The target is a LuxR-type helix-turn-helix domain-containing protein from Flavobacteriia. The site is mostly helical, with exposed hydrophobic side chains bordered by charged ones, and the binder is a 75-residue minibinder that meets it with two helices joined by a loop. All structures and effects on binding are computational, reflecting how a structure prediction model judges the interface rather than any measurement.

Target sequence: MQIRDFIEDHHAFIERIEDRLSAFQRTSDPYYLEEMKQLIQRKKRATSSFYVESQFSEITEENFLQKLQRAFPSLTSHELRICTLLKLGQSSKSIATNLSIKAASVDVARHRIRKKLEIPAGESLSRFLKSLD

Starting binder, the initial lead: DEEEKREKEKRLKKSKEWVKEFFKEIRAAKKAFKIVREGNTDDDDDALEFFYRMIPKFIEVLEEVIEFLREANRE

Co-folded model of the target and the binder:
Amino acid sequence: MQIRDFIEDHHAFIERIEDRLSAFQRTSDPYYLEEMKQLIQRKKRATSSFYVESQFSEITEENFLQKLQRAFPSLTSHELRICTLLKLGQSSKSIATNLSIKAASVDVARHRIRKKLEIPAGESLSRFLKSLD
Amino acid sequence: DEEEKREKEKRLKKSKEWVKEFFKEIRAAKKAFKIVREGNTDDDDDALEFFYRMIPKFIEVLEEVIEFLREANRE
């Protein structure tokens, strides 16, 4: 359900780009190039993945992700991205917005992460992640 | 000037090749969406990981293509 909305949103973006590139190919009108640039900018603003990638790269330079992945190799890249955002103090709602997924999907991922990290009941996932340097 | 005309024609020829190659990327991305949408995946994380890797790369290549096309069609 939420993953389907994420997939369809990205699919629609690709289709809009295809349509504009086809129009440029037919017309050579630079209007369509500018329109594609606007679509990309809107996508970057709406999709936190590019913003997350920038913050993700910064955290990787601090070796947080390497340390986490080494200690817990069963974590997926998606789960690592969620860990990054949690370490940065983002709420589940903010994470859902940034990753363009439903809040329920973030909650499921947090549960899977807690299980893989073996975090005791009652302990905060976010606090655990912030304690890792 | 004849040198400027040759350079512009060379840029336009390259721009047509870049468009053709990028349509291949679009078709590959659409095929991947079809596989994921119709696939029987047991884990939403696997589908999300696929798109986290694909979409940023698609945008990166597309930005390069757009800039090259702008320059190739510059007067």
């Amino acid at each position: 359900m939420q993953i389907r909305d994420f997939i369809e949103d990205h699919h629609a973006f690709i289709e809009r780009i295809e349509d504009r590139l086809s129009a440029f190919q037919r017309t050579s009108d630079p209007y369509y190039l500018e329109e594609m640039k606007q679509l990309i900018q809107r996508k970057k603003r709406a999709t936190s993945s590019f913003y997350v990638e920038s913050q993700f790269s910064e955290i990787t330079e601090e070796n947080f992700l390497q340390k986490l992945q080494r200690a817990f190799p069963s974590l997926t890249s998606h789960e690592l991205r969620i860990c990054t955002l949690l370490k940065l103090g983002q709420s589940s709602k903010s994470i859902a917005t940034n990753l363009s997924i439903k809040a329920a999907s973030v909650d499921v991922a947090r549960h899977r992460i807690r299980k893989k990290l073996e975090i005791p009941a009652g302990e905060s996932l976010s606090r655990f992640l912030k304690s890792l340097d | 000037d004849e040198e400027e005309k040759r350079e512009k024609e060379k840029r336009l020829k390259k721009s047509k090749e870049w468009v053709k190659e990028f349509f291949k990327e679009i078709r590959a991305a659409k095929k991947a969406f079809k596989i994921v949408r119709e696939g029987n995946t047991d884990d939403d994380d696997d589908a999300l990981e696929f798109f986290y890797r694909m979409i940023p790369k698609f945008i990166e290549v597309l930005e390069e293509v757009i800039e090259f096309l702008r320059e190739a069609n510059r007067e």

## Variant 1: V19I+R37S

On binder helix 1, Val19 rests against target Leu21 and Gln25, while Arg37 pairs with target Glu8 and hydrogen-bonds to His11. The swaps are predicted to be neutral, and neither is kept. The binder shifts, its larger Ile19 also reaches target Phe24, and Ser37 only grazes target Ile7. Added packing may offset the lost polar bonds.

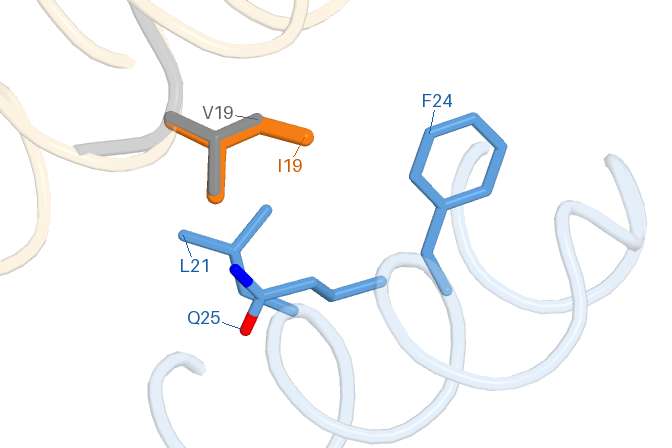
V19I beside target Leu21, Phe24 and Gln25, with the old side chain gray (laid onto the new pose), the new one orange and target residues blue. Each close-up shows one of several predicted models, with close polar atoms joined by dashes; the description keeps to bonds found in a majority of the models.

## Variant 2: F23H+A29P

Further helix 1 contacts join binder Phe23 to target Leu21 and Ser22, and binder Ala29 to target Ile14. This variant scores far below the current lead, with no reliable placement on the target. Histidine is more polar than phenylalanine and proline disrupts helices, so either could be responsible.

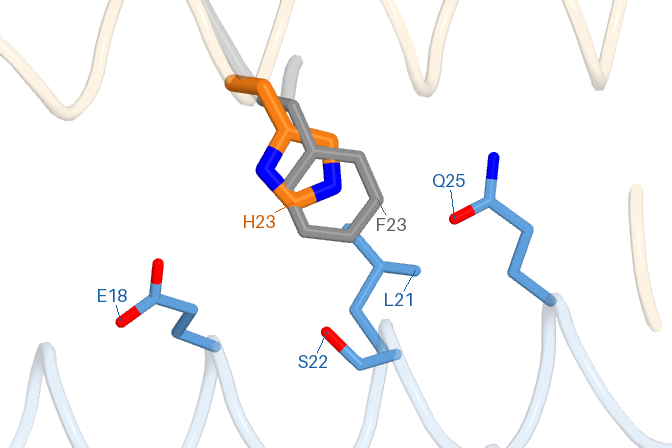
F23H overlaid on the earlier pose, near target Glu18, Leu21, Ser22 and Gln25.

## Variant 3: V19I+D45K

Binder Val19 touches target Leu21 and Gln25, while Asp45, early in helix 2, has no stable partner. The pair is expected to help and becomes the current lead. Binder Ile19 again reaches target Phe24, and Lys45 forms a salt bridge with target Glu58. Extra hydrophobic cover and a complementary charge could both contribute.

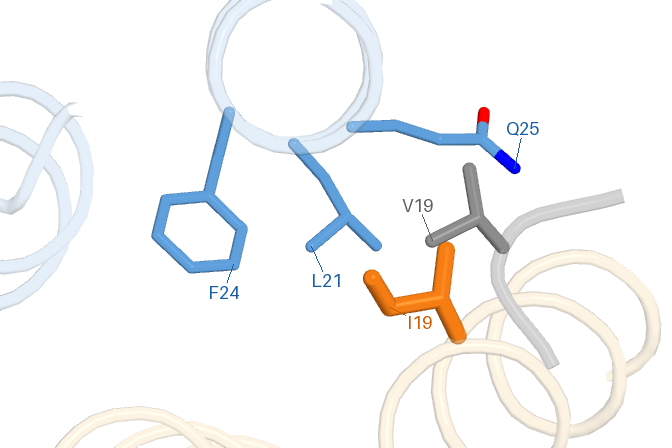
V19I with target Leu21, Phe24 and Gln25.

## Variant 4: R37E+I55E+E67R+R70W

Binder Arg37 and Arg70 pair with target Glu8 and Glu34. On helix 2, Ile55 lies against target His10, and Glu67 has no steady contact. The set is predicted to be strongly deleterious. Binder Glu37 now faces the like-charged Glu8, and Trp70 trades its salt bridge for packing around target Leu33, while Arg67 stays unengaged. Binder Glu55 hydrogen-bonds to target Thr47 but brings charge into a packed position, another plausible cost.

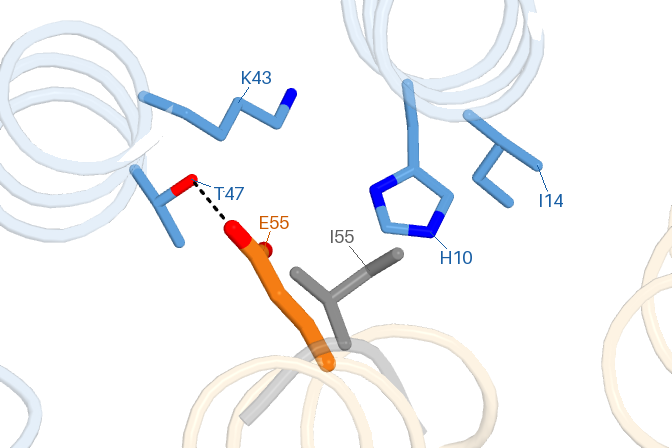
I55E among target His10, Ile14, Lys43 and Thr47.

## Variant 5: I55V

This swap trims the binder isoleucine that leans on target His10. It is expected to hurt binding and is dropped. Valine keeps His10 and touches target Phe6, but binder Leu48 loses Phe6 and Ile59 loses target Phe13. Isoleucine's extra carbon may help seat helix 2.

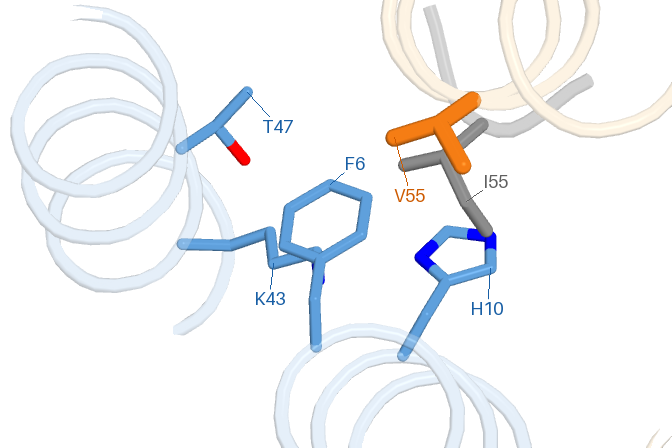
I55V near target Phe6, His10, Lys43 and Thr47, with the old binder laid onto the new pose.

## Variant 6: F58W+E63N

Midway along helix 2, binder Phe58 covers target Phe13 and Ile14, and Glu63 touches target Ile40 and pairs with Lys44. The variant falls far below the current lead in score and cannot be positioned with confidence. Tryptophan may be too bulky, and asparagine gives up the charge pair, but their effects are not separated.

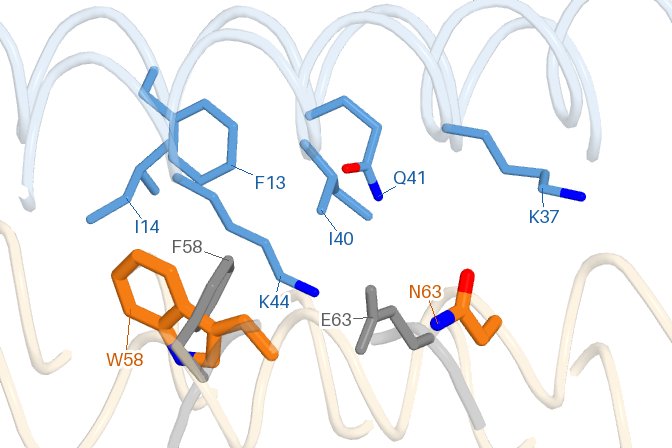
F58W+E63N overlaid on the earlier pose, with target Phe13, Ile14, Lys37, Ile40, Gln41 and Lys44.

## Variant 7: F33V+D42E+L48Q+Y52I

Binder Phe33 on helix 1 contacts target Ile7, Glu8 and His11, and Asp42 in the loop is free. On helix 2, Leu48 touches target Phe6 and Phe50, while Tyr52 meets target Tyr51 and hydrogen-bonds to Gln90 and Asn98. Together the swaps are predicted to be beneficial, and all are carried forward.

The binder repositions: Val33 keeps only target His11, Glu42 pairs with target Arg4, and Gln48 moves to target Ile3. Binder Ile52 nestles among target Ile3, Phe6, Phe50 and Tyr51. A better hydrophobic fit and the new salt bridge may outweigh the loss of binder Lys45's contact with target Glu58.

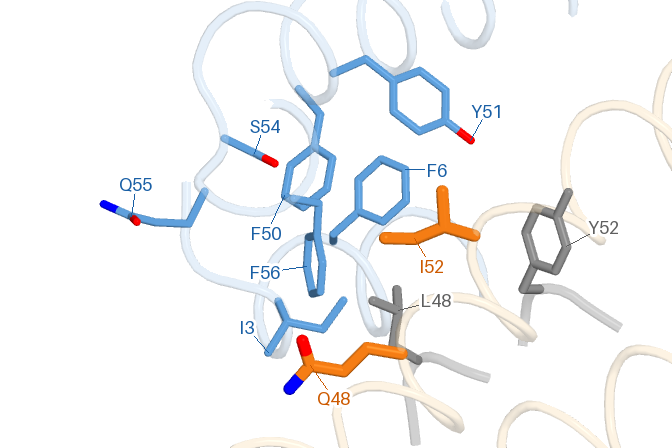
L48Q+Y52I with target Ile3, Phe6, Phe50, Tyr51, Ser54, Gln55 and Phe56.

## Variant 8: F23V+Q48K+E63I+I66E

Binder Phe23 contacts target Leu21 and Ser22, Gln48 touches Ile3, Glu63 meets Ile40 and Lys44, and Ile66, late in helix 2, rests on Met36 and Lys37. These swaps are expected to hurt badly, and no dependable complex emerges. They remove an aromatic ring and a salt bridge and put charges beside hydrophobic target residues, so there are several possible causes.

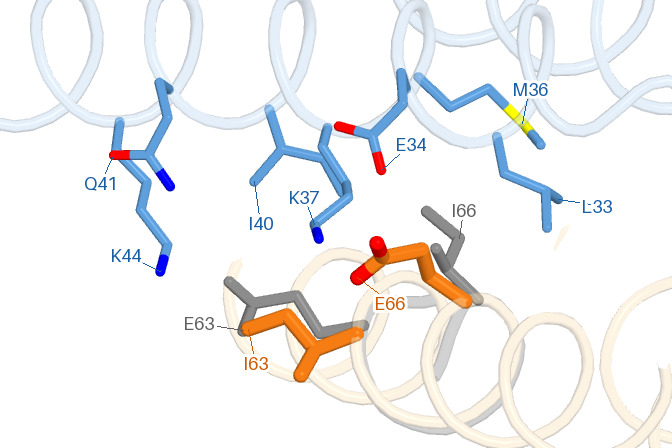
E63I+I66E overlaid on the earlier pose, near target Leu33, Met36, Lys37, Ile40 and Lys44.

## Variant 9: F23M+K30E

On helix 1, binder Phe23 sits against target Leu21 and Ser22, while Lys30 touches target Ile14 and pairs with Glu15 and Glu18. The result scores below the current lead. In a shifted pose, binder Met23 retains target Leu21, but Glu30 faces both glutamates. Repulsion is a likely cost, although the lost ring may also matter.

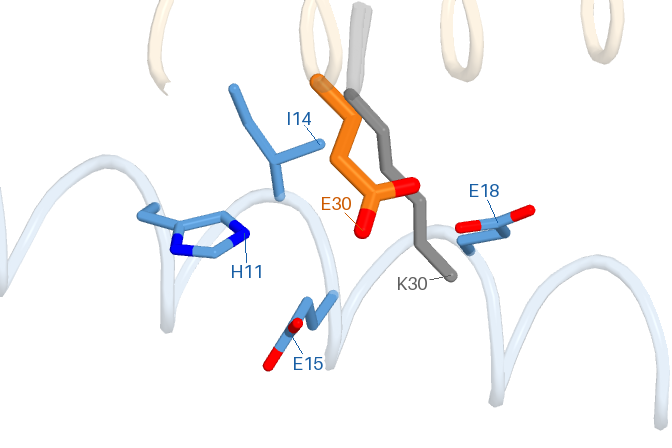
K30E with target His11, Ile14, Glu15 and Glu18.

## Variant 10: E42V+K45R

Binder Glu42 links the loop to target Arg4, whereas Lys45 currently has no steady partner. The predicted effect is strongly deleterious. Neither new side chain engages the target, and the binder moves, pulling its Ile52 and Ile55 off target Phe6. The lost salt bridge may have been holding this end in place.

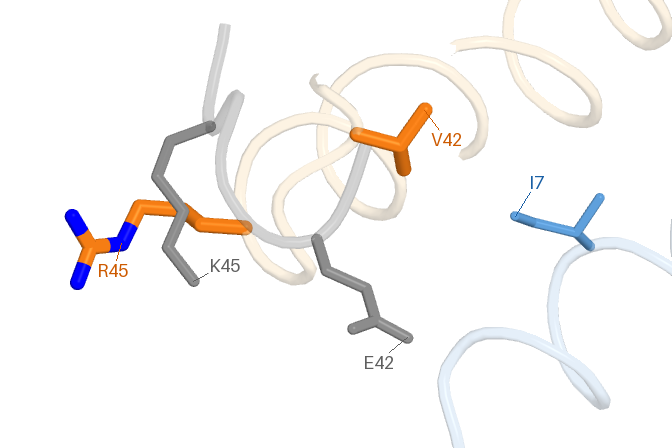
E42V+K45R near target Ile7, with the old binder laid onto the new pose.

## Variant 11: P56Q

Binder Pro56 lies within helix 2 and only brushes target Tyr51. The variant scores above the current lead and replaces it. Glutamine makes just glancing contact with target Thr47, Thr97 and Asn98, which hardly explains the gain. Removing proline may instead make the helix more regular. Elsewhere, binder Phe22 gains target Ile17 and Met36, though Ile52 loses target Ile3 and Phe6.

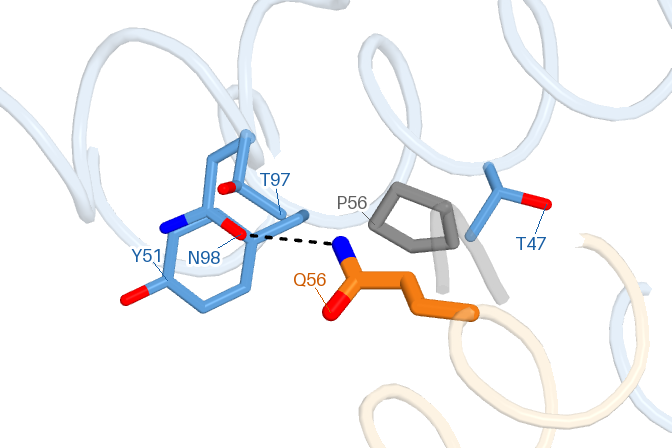
P56Q beside target Thr47, Tyr51, Thr97 and Asn98.

## Variant 12: N40I+R53N

Neither binder Asn40, in the loop, nor Arg53, on helix 2, has a persistent target contact. The pair is expected to hurt severely, leaving the binding mode uncertain. Contacts do not explain this. Asparagine often suits turns and is a poor helix former, so either swap might disturb the binder's own shape.

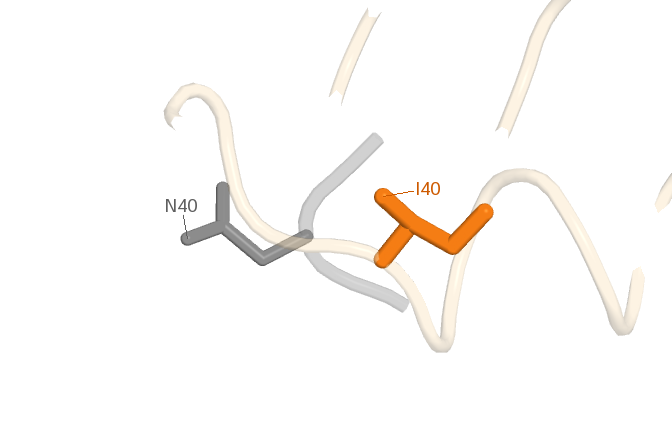
N40I overlaid on the earlier pose, with no target residue close enough to draw.

## Variant 13: I59L+E67N

On helix 2, binder Ile59 lies along target Lys43 and Lys44, and Glu67 makes no lasting contact. The change is predicted to be beneficial, giving a new lead. Binder Leu59 keeps both lysines and adds target Phe13 and Ile40, while Asn67 remains free. Leucine's branching, farther from the backbone, may suit this hydrophobic patch, though the swap is not tested alone.

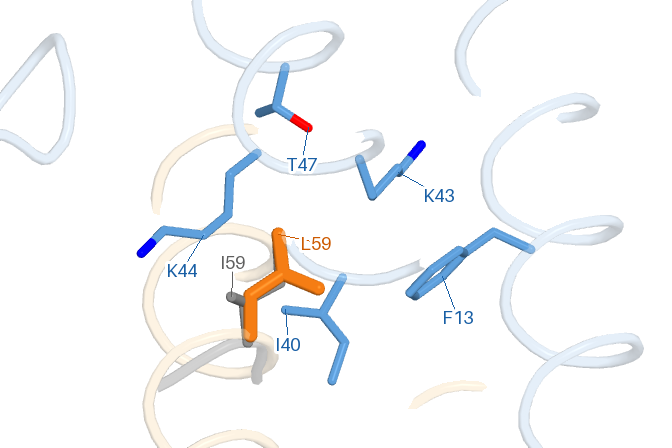
I59L among target Phe13, Ile40, Lys43, Lys44 and Thr47.

## Variant 14: R37D+T41Y+L62I+E63N

Binder Arg37 meets target Glu8 and His11, and Thr41 in the loop touches target Ile3. Binder Leu62 and Glu63 share target Ile40, with Glu63 also bonding to Gln41 and Lys44. The variant scores about level with the current lead, which stays.

Binder Asp37 pairs with target Arg4, Tyr41 skims Ile3, Ile62 adds Phe13, and Asn63 hydrogen-bonds to Lys37. New partners appear to compensate for old ones. Since E63N is tolerated here, F58W becomes the likelier problem in variant 6, albeit in a different background.

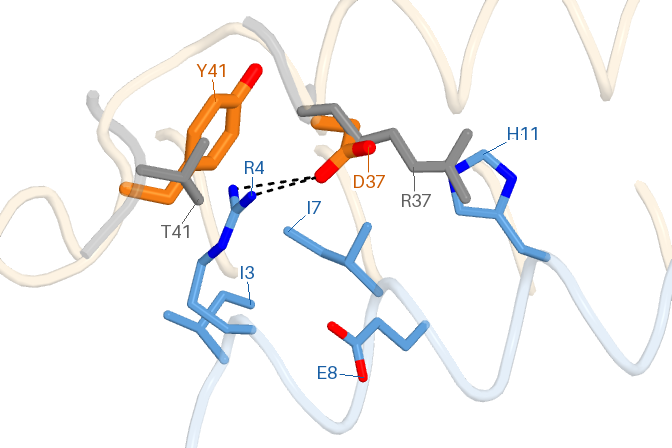
R37D+T41Y with target Ile3, Arg4, Ile7, Glu8 and His11.

## Variant 15: F51M+I55N+L69V+R70K

Along helix 2, binder Phe51 covers target Phe6, Ile7 and His10, and Ile55 covers Phe6, His10 and Thr47. Binder Leu69 touches target Phe24 and Leu33, while Arg70 meets Leu33 and Glu34. The combination is expected to hurt. Binder Met51, Val69 and Lys70 keep their partners, but Asn55 loses target Phe6 while hydrogen-bonding to His10 and Thr47. Binder Phe22 also loses hydrophobic contacts, so thinner packing is a plausible cause.

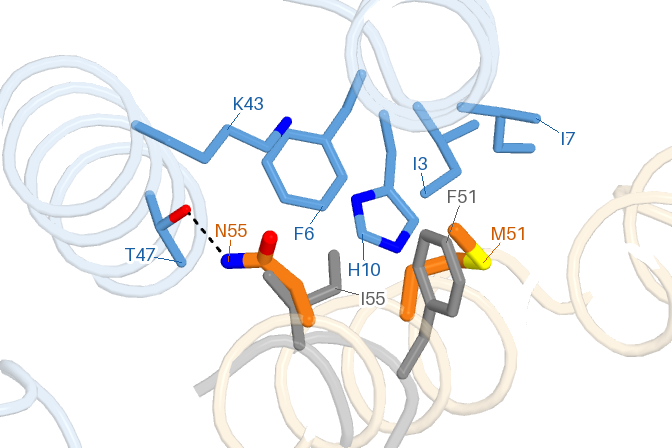
F51M+I55N near target Ile3, Phe6, Ile7, His10, Lys43 and Thr47.

## Variant 16: I55Q+R70K

Binder Ile55 again starts against target Phe6, His10 and Thr47, and Arg70 against Leu33 and Glu34. This pair scores below the current lead. The pose moves, and binder Lys70 preserves its salt bridge, while Gln55 hydrogen-bonds to target His10 but leaves Phe6 and Thr47. Position 55 seems to need isoleucine's size and nonpolar surface, though R70K cannot be cleared.

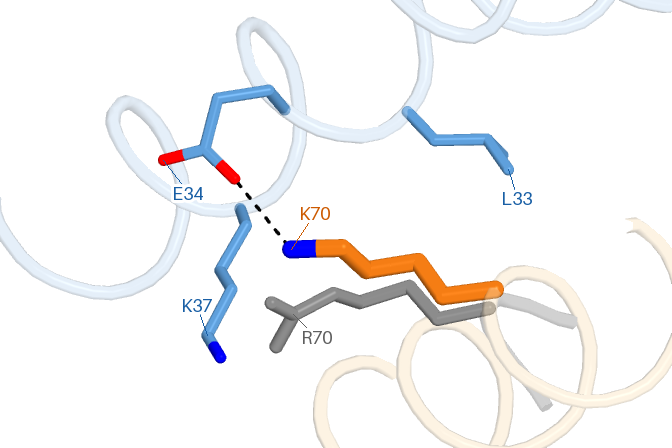
R70K with target Leu33, Glu34 and Lys37, with the old binder laid onto the new pose.

## Variant 17: I19H

Binder Ile19 rests on target Phe24 and Gln25. The swap is predicted to be neutral and is not kept. Histidine touches the same residues, suggesting that this edge of the interface tolerates some polarity.

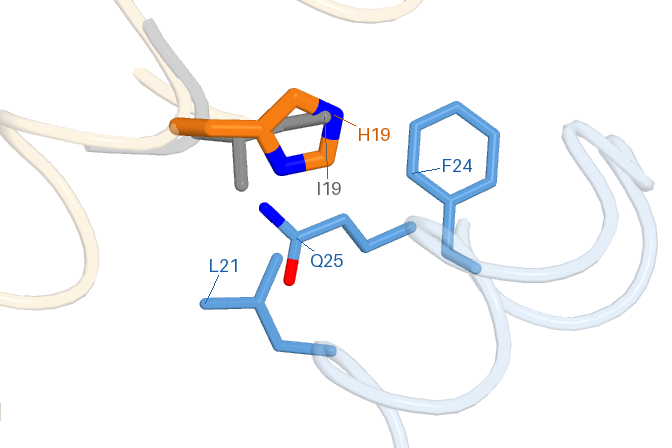
I19H beside target Leu21, Phe24 and Gln25.

## What the target asks of a binder

The best design is variant 13, which carries V19I+F33V+D42E+D45K+L48Q+Y52I+P56Q+I59L+E67N. It scores far above the start, with a confidently predicted interface.

Final sequence: DEEEKREKEKRLKKSKEWIKEFFKEIRAAKKAVKIVREGNTEDDKDAQEFFIRMIQKFLEVLEEVINFLREANRE

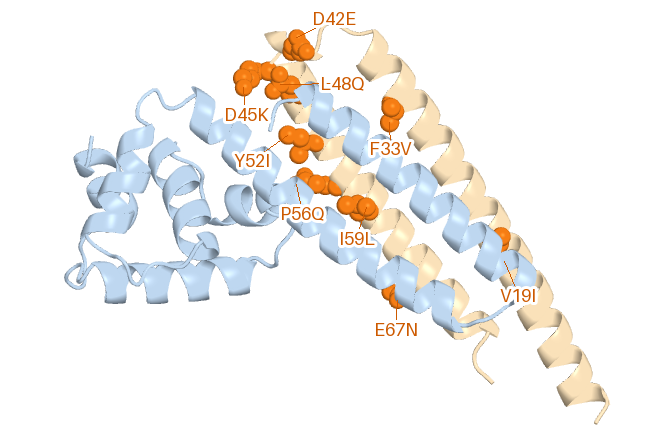
The final complex, with the target pale blue, the binder pale orange and side chains changed from the start as orange spheres.

The predictions favor a long hydrophobic face. On helix 2, that means Phe51 and Ile55 over target Phe6 and His10, Ile52 against target Phe50 and Tyr51, and Leu59 between target Phe13 and Ile40. Isoleucine at 55 has the clearest support, since valine alone scores lower, as does every variant with a polar residue there. Binder Phe22 and Phe23 cover target Leu21, while Ile66 and Leu69 continue the packing over target Met36, Phe24 and Leu33.

Around this face, the models favor complementary charges: binder Lys30 with target Glu18, Glu42 with Arg4 and Arg70 with Glu34. Binder positions 19, 37 and 63 appear more forgiving.

The predictions argue against proline within the helices, glutamate facing the target's acidic residues, smaller or more polar side chains at 23, and tryptophan at 58, though most of these warnings rest on combined swaps. Even positions with little apparent target contact deserve care, as they may shape the backbone that presents the interface.